The target is a DUF6894 domain-containing protein from Rhizobiaceae.

Target sequence: MSRYYFDLRNGDGPLRDEHGIEIGTRSDIVHEVTKILVGLASDELPTTDRATISVKVRDEDGKVLSVSTLFFRHEWIDVR

Starting antibody Fv, numbered sequentially along each chain: VH: EVQLVQSGAEVKKPGASVKVSCKASGYTFTDYRMHWVRQAPGQGLEWIGYINPNNGRTTYRRKFQGRVTMTADTSTSTVYMELSSLRSEDTAVYYCARILGPYHPHAFAYWGQGTLVTVSS VL: DVQVTQSPSSLSASVGDRVTITCRSSQSPLPLLPILDPSWYLHKPGKAPQLLIYEASKRASGVPDRFSGSGSGTDFTLTISSLQPEDFATYYCQQSQGGLRTFGQGTKVEIK

This is the structural model for those sequences.
């Protein structure tokens, strides 16, 4: 178990996470990123035609381990 | 500690508008959306919508679309909810609410104390 | 819009009773996605709602372990294993779908 920090851009949460959570495996880190992105997407996608949401994962030493980004764009093409 | 402090009770006549404030402290105001939920007497909780203070974007439940306006003032860390064309059925306690945190995006952990709005003729 | 139905609308119980409240959503979550809902709240007159359970089964900080949540798909349950005097209140489940938050109609738990 180590503590990891999840910094959000265009999300519902901190740009710099100072709280973090204890996680034991890399697959559990991916699960948390997925949970954050799915939650934000469920709020954003029905109300907009584009969204960009990103999560940066940092370890206890401040090292960036991953950046995950969700892009969404919807366009009606039958408009004349 | 996270605190949400709302403005005091209001009495209004039908057709008027009301503007309720919610001042946030204990966290970075622009990081989190602010939700509004109401409860009319003898009824359950009803979600109204939210505002993102970072960019001013709002989402409203359809029944309130056109009557509700939410705004945010980042200089005072305050969200406002204005409800217009008031009817007697808008009599309710209005709450602001924030999610628990980014890891739990759908759960409201922090609530204002509530603001009673009474609409009477 | 998602409809969320609680059962029962009210119940009478004594201190020490086991109480079960159900929450049913009109829409199922997508398979293979993380469980984000429901949340359960306790609400007493004159007070703000209090979060009890989130993500179907996780207890909020400071919530006694007599409160538990379970379920999957469209059907979820809040259980109070041994009702205490402070537990007489109205309970709400809440779902989130389509950018919206929807509360059940509430379940009033009254002293018998």
């Amino acid at each position: 178990m180590s503590r990891y920090y999840f910094d959000l851009r265009n999300g519902d949460g901190p740009l710099r996470d100072e709280h973090g959570i204890e996680i034991g495996t890399r697959s559990d880190i991916v699960h948390e990123v997925t949970k954050i992105l799915v939650g934000l997407a469920s709020d954003e996608l029905p109300t907009t035609d584009r969204a960009t949401i990103s999560v940066k994962v940092r370890d206890e030493d401040g090292k960036v381990l991953s950046v995950s980004t969700l892009f969404f764009r919807h366009e009606w093409i039958d408009v004349r | 500690e996270v605190q949400l402090v709302q403005s005091g009770a209001e009495v209004k006549k039908p057709g008027a508008s009301v503007k309720v404030s919610c001042k946030a402290s204990g966290y970075t105001f622009t990081d989190y959306r602010m939700h509004w939920v109401r409860q009319a007497p003898g009824q359950g909780l009803e979600w109204i919508g939210y505002i993102n203070p970072n960019n001013g974007r709002t989402t409203y439940r359809r029944k309130f679309q056109g009557r509700v306006t939410m705004t945010a003032d980042t200089s005072t860390s305050t969200v406002y909810m204005e409800l217009s064309s008031l009817r007697s059925e808008d009599t309710a306690v209005y709450y602001c609410a924030r999610i628990l945190g980014p890891y739990h995006p759908h759960a409201f952990a922090y609530w204002g104390q509530g603001t009673l709005v009474t609409v009477s003729s | 819009d998602v409809q969320v139905t609680q059962s029962p609308s009210s119940l009478s119980a004594s201190v020490g009773d086991r109480v079960t409240i159900t929450c049913r959503s009109s829409q199922s979550p997508l398979p293979l996605l993380p469980i984000l809902d429901p949340s359960w709240y306790l609400h007493k007159p004159g007070k703000a709602p209090q979060l009890l359970i989130y993500e179907a089964s996780k207890r909020a900080s400071g919530v006694p372990d007599r409160f538990s949540g379970s379920g999957s798909g469209t059907d979820f349950t809040l259980t109070i294993s041994s009702l205490q005097p402070e537990d007489f209140a109205t309970y709400y489940c809440q779902q989130s779908q389509g950018g919206l938050r929807t509360f059940g109609q509430g379940t009033k738990v009254e002293i018998k």

All the structures and binding effects described here are computer predictions, and none has been measured in a lab.

Is heavy-chain R57->Y a favourable change for binding the target? No, it is predicted to be very unfavourable against the reference, meaning the best design so far, which here is the starting one. The arginine forms a salt bridge with target E44 and hydrogen bonds to target T47. Tyrosine lacks its charge, which may matter, but the model cannot place this variant reliably.

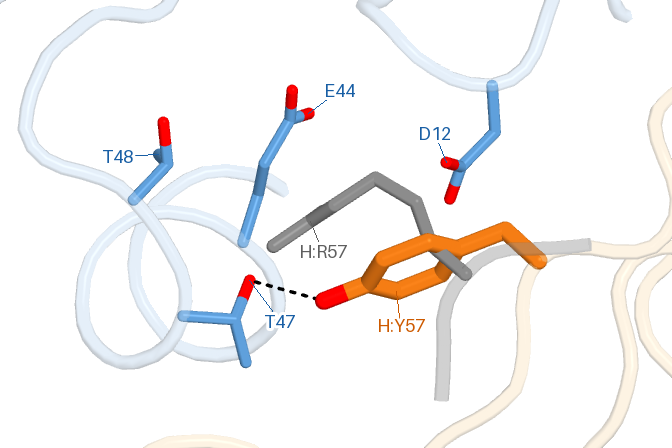
Heavy-chain R57->Y, with the old side chain in gray, the new one in orange, and target D12, E44, T47 and T48 in blue. Throughout, dashed lines are the polar contacts of just the one model drawn; the text counts only contacts that most of the models share.

Could heavy-chain Y32->I + R33->M boost affinity for the target? No, predicted binding drops. In the reference, heavy-chain Y32 rests against target D12 and G13, while its neighbour R33 pairs with the target's acidic D43 and E44. Two hydrophobic replacements may suit this polar patch poorly, though their contacts are uncertain and neither can be blamed alone.

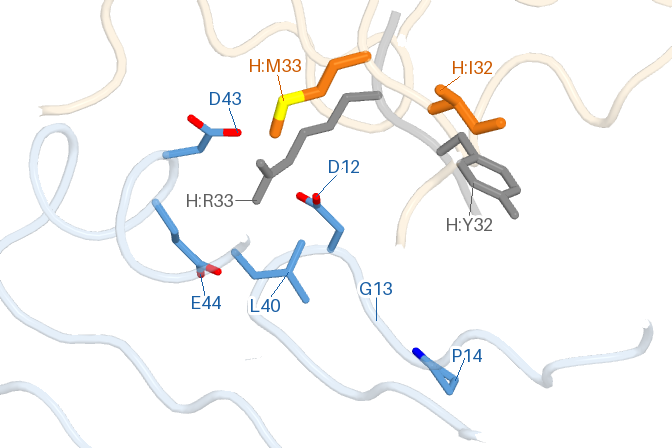
Heavy-chain Y32->I + R33->M near target D12, G13, D43 and E44.

Is heavy-chain Y103->R predicted to improve on the reference? No, the two are roughly equal. This CDR-H3 tyrosine lies against target F6, I21 and I36 and hydrogen bonds to target D17. Arginine keeps that packing and forms salt bridges with target D17 and E32. Its long side chain seems able to stand in for the ring, with no net gain from the charge.

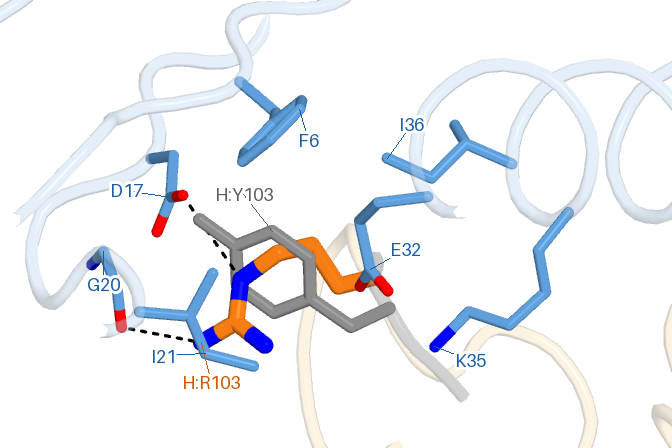
Heavy-chain Y103->R among target F6, D17, I21, E32 and I36.

What does heavy-chain R33->S + R57->Y do to binding? It weakens it in the prediction. Both arginines reach target E44, and heavy-chain R33 also pairs with target D43. Neutral side chains cannot make those salt bridges, and the modelled complex is too uncertain to show whether anything replaces them.

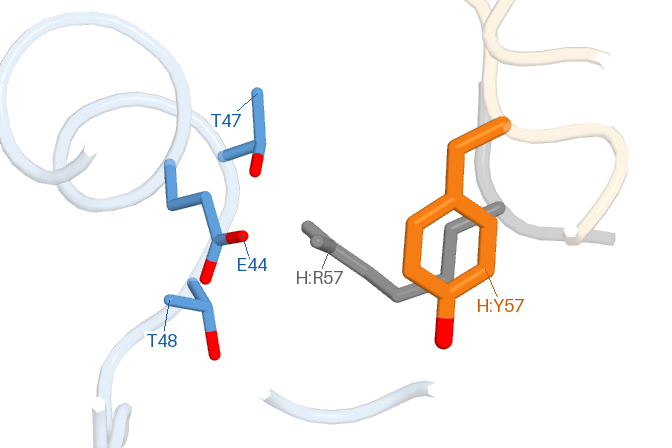
Heavy-chain R57->Y beside target E44, T47 and T48.

True or false: heavy-chain R57->S + light-chain E55->I changes binding very little. False; predicted binding deteriorates. Each mutation removes a charge pair, the first with target E44 and the second with target K35. Poorer charge matching is a plausible cause, although there is no dependable structure to check it against.

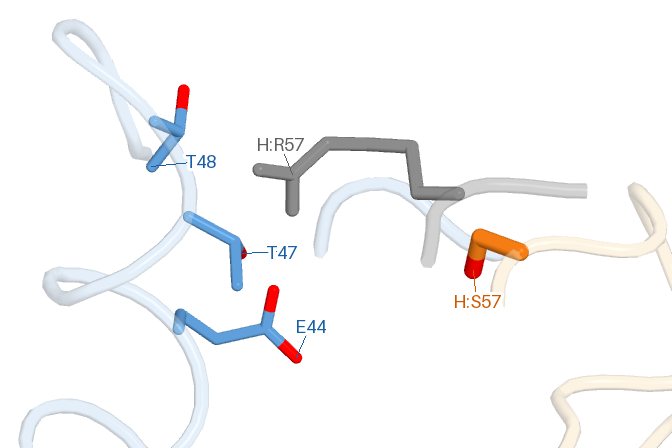
Heavy-chain R57->S with target E44, T47 and T48.

Would light-chain K58->T + G99->R be a favourable change? No, the model rates it as strongly unfavourable. Light-chain K58 sits near the like-charged target K35, so removing it might look helpful. Light-chain G99, however, bonds backbone to backbone with target S42, where an arginine may not fit. The new arrangement is unresolved, and the two effects cannot be separated.

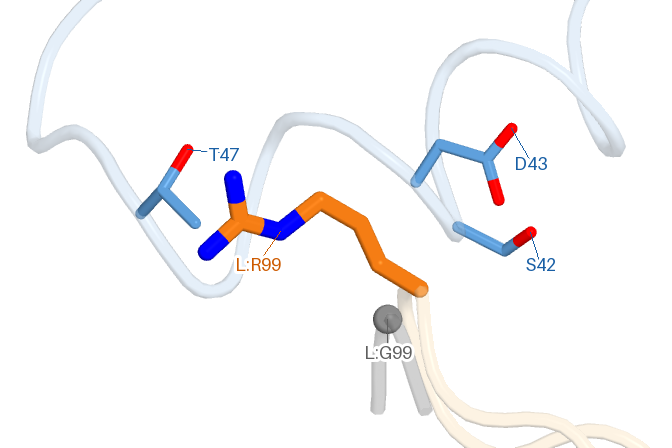
Light-chain G99->R near target S42, D43 and T47.

Could heavy-chain Y32->Q + light-chain G98->F tighten binding? No, it is expected to reduce it. The design takes an aromatic ring away from target D12 and G13 and adds one in CDR-L3, where glycine only grazes target S42 and P46. Lost packing or new crowding could be responsible, but no trustworthy pose emerges.

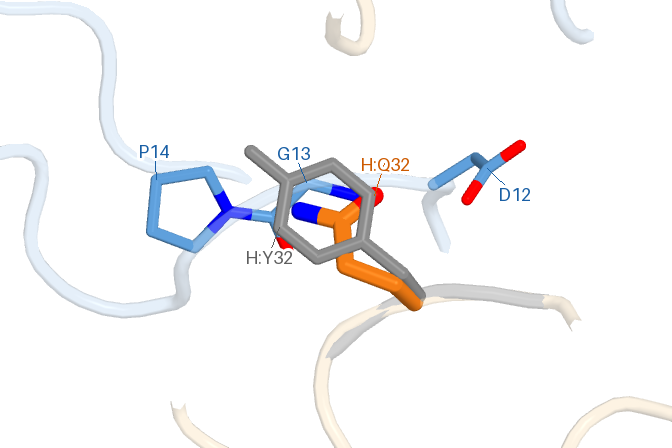
Heavy-chain Y32->Q laid onto the reference pose, with target D12, G13 and P14.

Does heavy-chain Y50->T + P102->A come out ahead of the reference? No, it is predicted to be about level. Heavy-chain Y50 only brushes target D43 and E44, and threonine makes no lasting contact. Alanine loosens the proline's packing against target L8, G13 and P14. The salt bridges from heavy-chain R33 to target D43 and heavy-chain R57 to target E44 also disappear, so the contacts do not explain the tie.

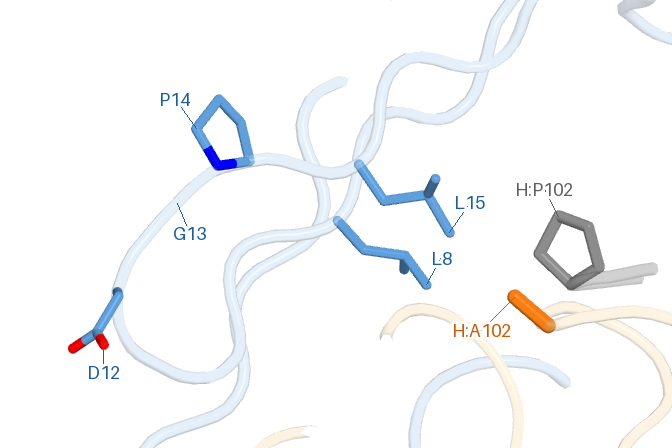
Heavy-chain P102->A alongside target L8, G13, P14 and L15.

What happens to binding with heavy-chain D31->N + light-chain L33->F? Nothing notable; it holds steady in the model. Asparagine keeps the aspartate's backbone hydrogen bond to target G13 and its contact with target P14, while phenylalanine meets target V38 as leucine does. Both seem to do the old job, although heavy-chain R57 loses its hydrogen bonds to target T47.

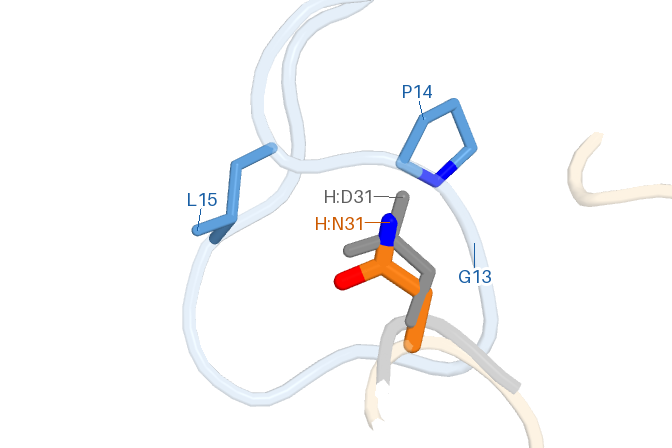
Heavy-chain D31->N next to target G13, P14 and L15.

True or false: heavy-chain I99->G makes little difference to binding. True, according to the prediction. The isoleucine touches target D12, and glycine gives that up. Elsewhere, heavy-chain Y103 gains a hydrogen bond to the backbone of target G20, and heavy-chain R57 loses its bridge to target E44. A hydrophobic contact with an aspartate may simply be worth little.

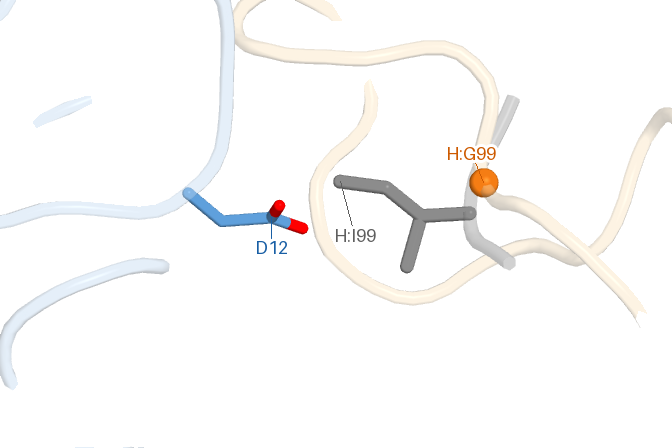
Heavy-chain I99->G with target D12.

Is heavy-chain I99->Y + light-chain G99->H favourable for binding? No, the computed result is far worse. Rings replace the isoleucine beside target D12 and the glycine bonded to target S42. The model settles on no clear complex, but a second large drop involving light-chain G99 suggests that this spot has little room for a side chain.

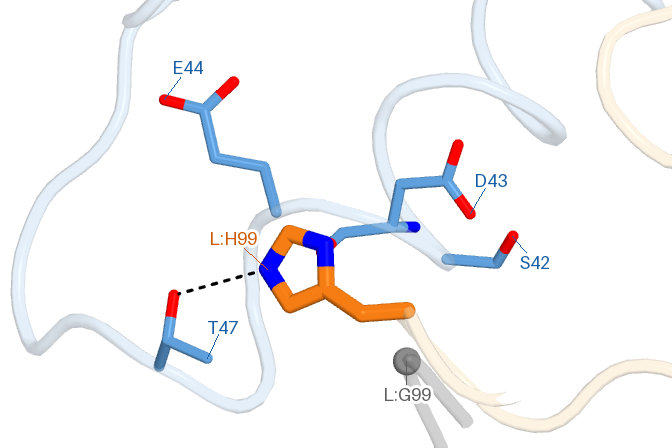
Light-chain G99->H near target S42, D43, E44 and T47.

Could heavy-chain Y32->D + light-chain R101->S raise affinity? No, it is predicted to lower it. The first mutation puts a negative charge where tyrosine meets target D12, and the second removes a salt bridge to target D43. Both plausibly work against an acidic surface, though the resulting contacts are unknown.

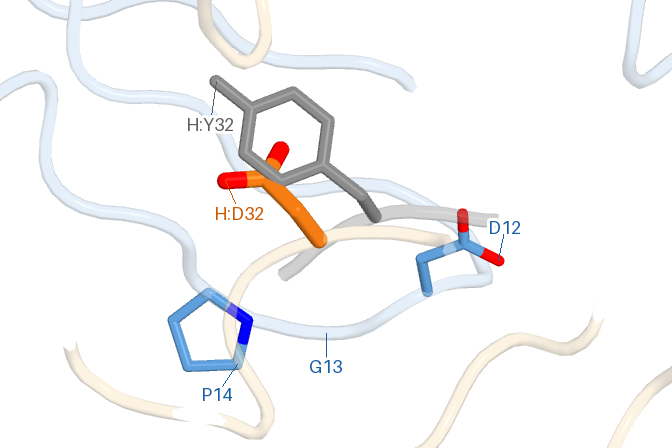
Heavy-chain Y32->D beside target D12, G13 and P14.

Is heavy-chain R33->G + light-chain G99->L an improvement on the reference? No, the model calls it a long step backward. The design drops the charge that pairs with target D43 and E44 and again adds bulk beside target S42. Either could hurt, and the pose is too doubtful to say more.

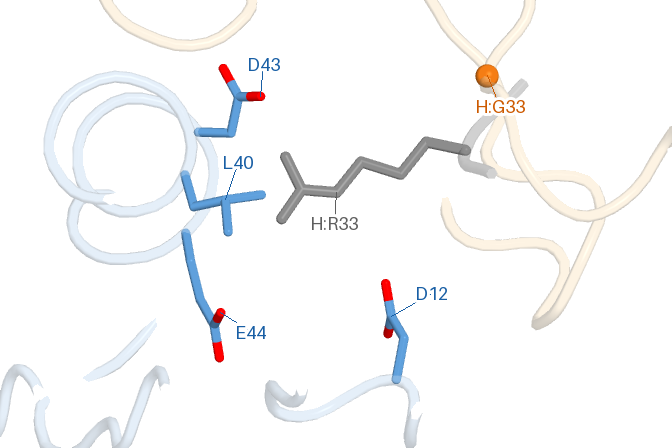
Heavy-chain R33->G with target D12, L40, D43 and E44.

What does heavy-chain G101->T do to binding? It strengthens predicted binding, and this design becomes the reference. Neither glycine nor threonine holds a steady target contact here, but the pose shifts. Heavy-chain D31 moves from target G13 and P14 to L15, and heavy-chain R33 gains a salt bridge with target D12. The benefit looks indirect, perhaps because threonine restricts the shapes CDR-H3 can take.

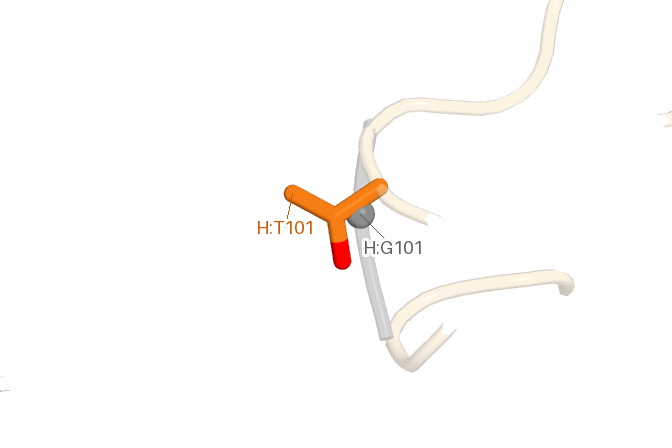
Heavy-chain G101->T, with no target residue near enough to draw.

True or false: light-chain L36->I + G99->S leaves binding much like that of the new reference. False; modelled binding deteriorates. Leucine lies against target K35 and V38, whereas isoleucine meets target G39 instead. Serine loses the glycine's backbone hydrogen bond and only skims target S42 and D43. That fits a preference for glycine, though the isoleucine may share the blame.

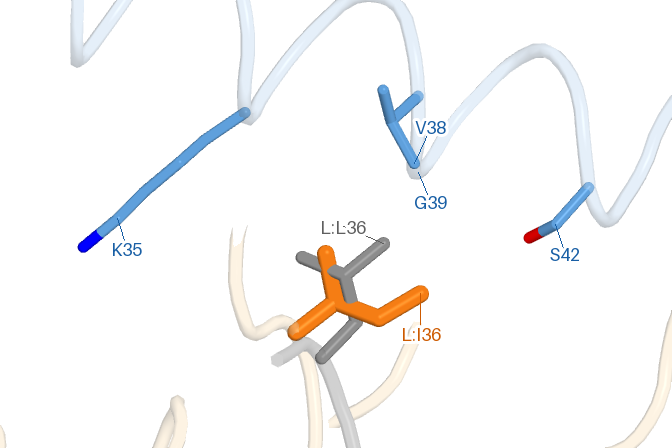
Light-chain L36->I by target K35, V38, G39 and S42.

Would heavy-chain R33->N + N54->R be a favourable change? Yes, it is predicted to be favourable, and both mutations join heavy-chain T101 in the reference. Heavy-chain position 33 gives up its salt bridges to target D12 and D43. In CDR-H2, the new arginine keeps the asparagine's hydrogen bond to the backbone of target D12 and also reaches that of target P14. Heavy-chain N55 gains a bond to target D12 as heavy-chain N52 loses one.

Every earlier design lacking heavy-chain R33 fares worse, yet here it is dispensable. The new arginine or the shifted pose may compensate, or the earlier losses may owe more to the accompanying mutations.

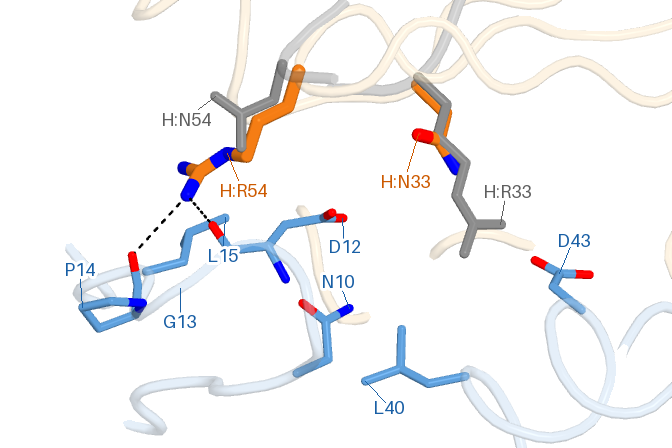
Heavy-chain R33->N + N54->R with target D12, P14 and D43.

Could heavy-chain P105->L + light-chain Q97->Y boost affinity? Yes, binding is expected to rise, and the pair is carried into the reference. Proline makes only glancing contact with target G39, L40 and D43, while leucine settles against L40 and D43. Next door, heavy-chain H106 switches its hydrogen bond from target S42 to D43. Light-chain position 97 has no stable target contact before or after, so fuller packing on the helix is the likelier explanation, though neither mutation is tested alone.

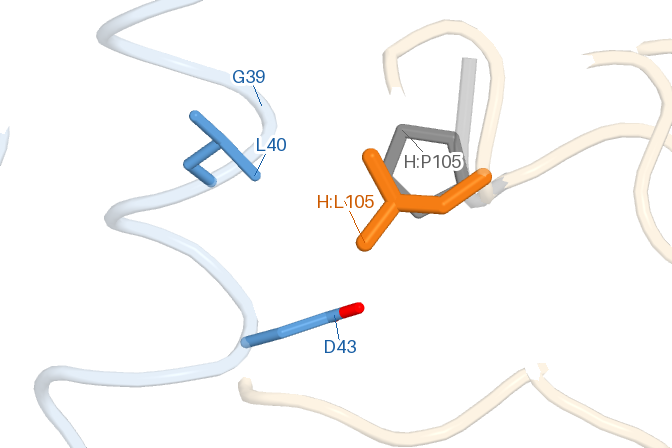
Heavy-chain P105->L beside target G39, L40 and D43.

Is heavy-chain Y103->W + light-chain E55->F predicted to improve on the reference? No, it is a big step backward. Tryptophan keeps the tyrosine's contacts with target D17, I21 and I36 but trades target L8 and G20 for F6. Phenylalanine touches target K35 without the glutamate's salt bridge. Hydrogen bonds from heavy-chain R54 to target P14 and heavy-chain H106 to target D43 also go. The larger ring, the lost charge or both could be at fault.

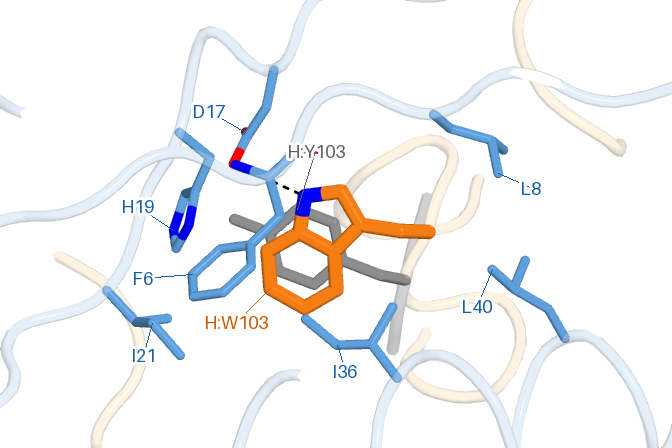
Heavy-chain Y103->W among target F6, L8, D17, I21 and I36.

The best design overall carries heavy-chain R33->N + N54->R + G101->T + P105->L and light-chain Q97->Y. It is predicted to bind far better than the starting design, with a confidently modelled interface.

Final sequence: VH: EVQLVQSGAEVKKPGASVKVSCKASGYTFTDYNMHWVRQAPGQGLEWIGYINPRNGRTTYRRKFQGRVTMTADTSTSTVYMELSSLRSEDTAVYYCARILTPYHLHAFAYWGQGTLVTVSS VL: DVQVTQSPSSLSASVGDRVTITCRSSQSPLPLLPILDPSWYLHKPGKAPQLLIYEASKRASGVPDRFSGSGSGTDFTLTISSLQPEDFATYYCQQSYGGLRTFGQGTKVEIK

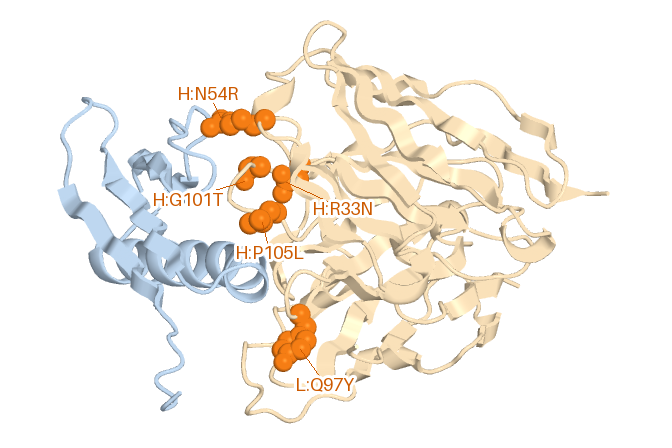
The final complex, with the target in pale blue, the binder in pale orange and the side chains that differ from the start as orange spheres.

So what does this target want from a binder? The predictions favour a CDR-H3 that combines hydrophobic packing with polar contacts. Heavy-chain Y103 lies against target L8, I21 and I36 while bonding to D17, and arginine is an even swap in the starting design. Leucine at heavy-chain 105 and histidine at 106 cover the target helix around G39, L40 and D43. Threonine at heavy-chain 101 is the only mutation shown to help by itself, and in the final complex it touches target H19.

Around that core, the model favours hydrogen bond donors and complementary charges. Heavy-chain N52, R54, N55 and R57 gather around target D12, with R54 also reaching the backbone of target P14. Light-chain R101, E55 and K58 pair with target D43, K35 and E32, respectively. Light-chain L33, P34 and L36 add nonpolar contacts, and light-chain G99 bonds to the backbone of target S42.

The predictions argue against giving light-chain G99 a side chain, or removing the charge from heavy-chain R57 or light-chain E55 and R101. Designs that replace heavy-chain Y32 also lose ground. Of these warnings, only the one for heavy-chain R57 is backed by a mutation tested alone, so the others deserve more caution.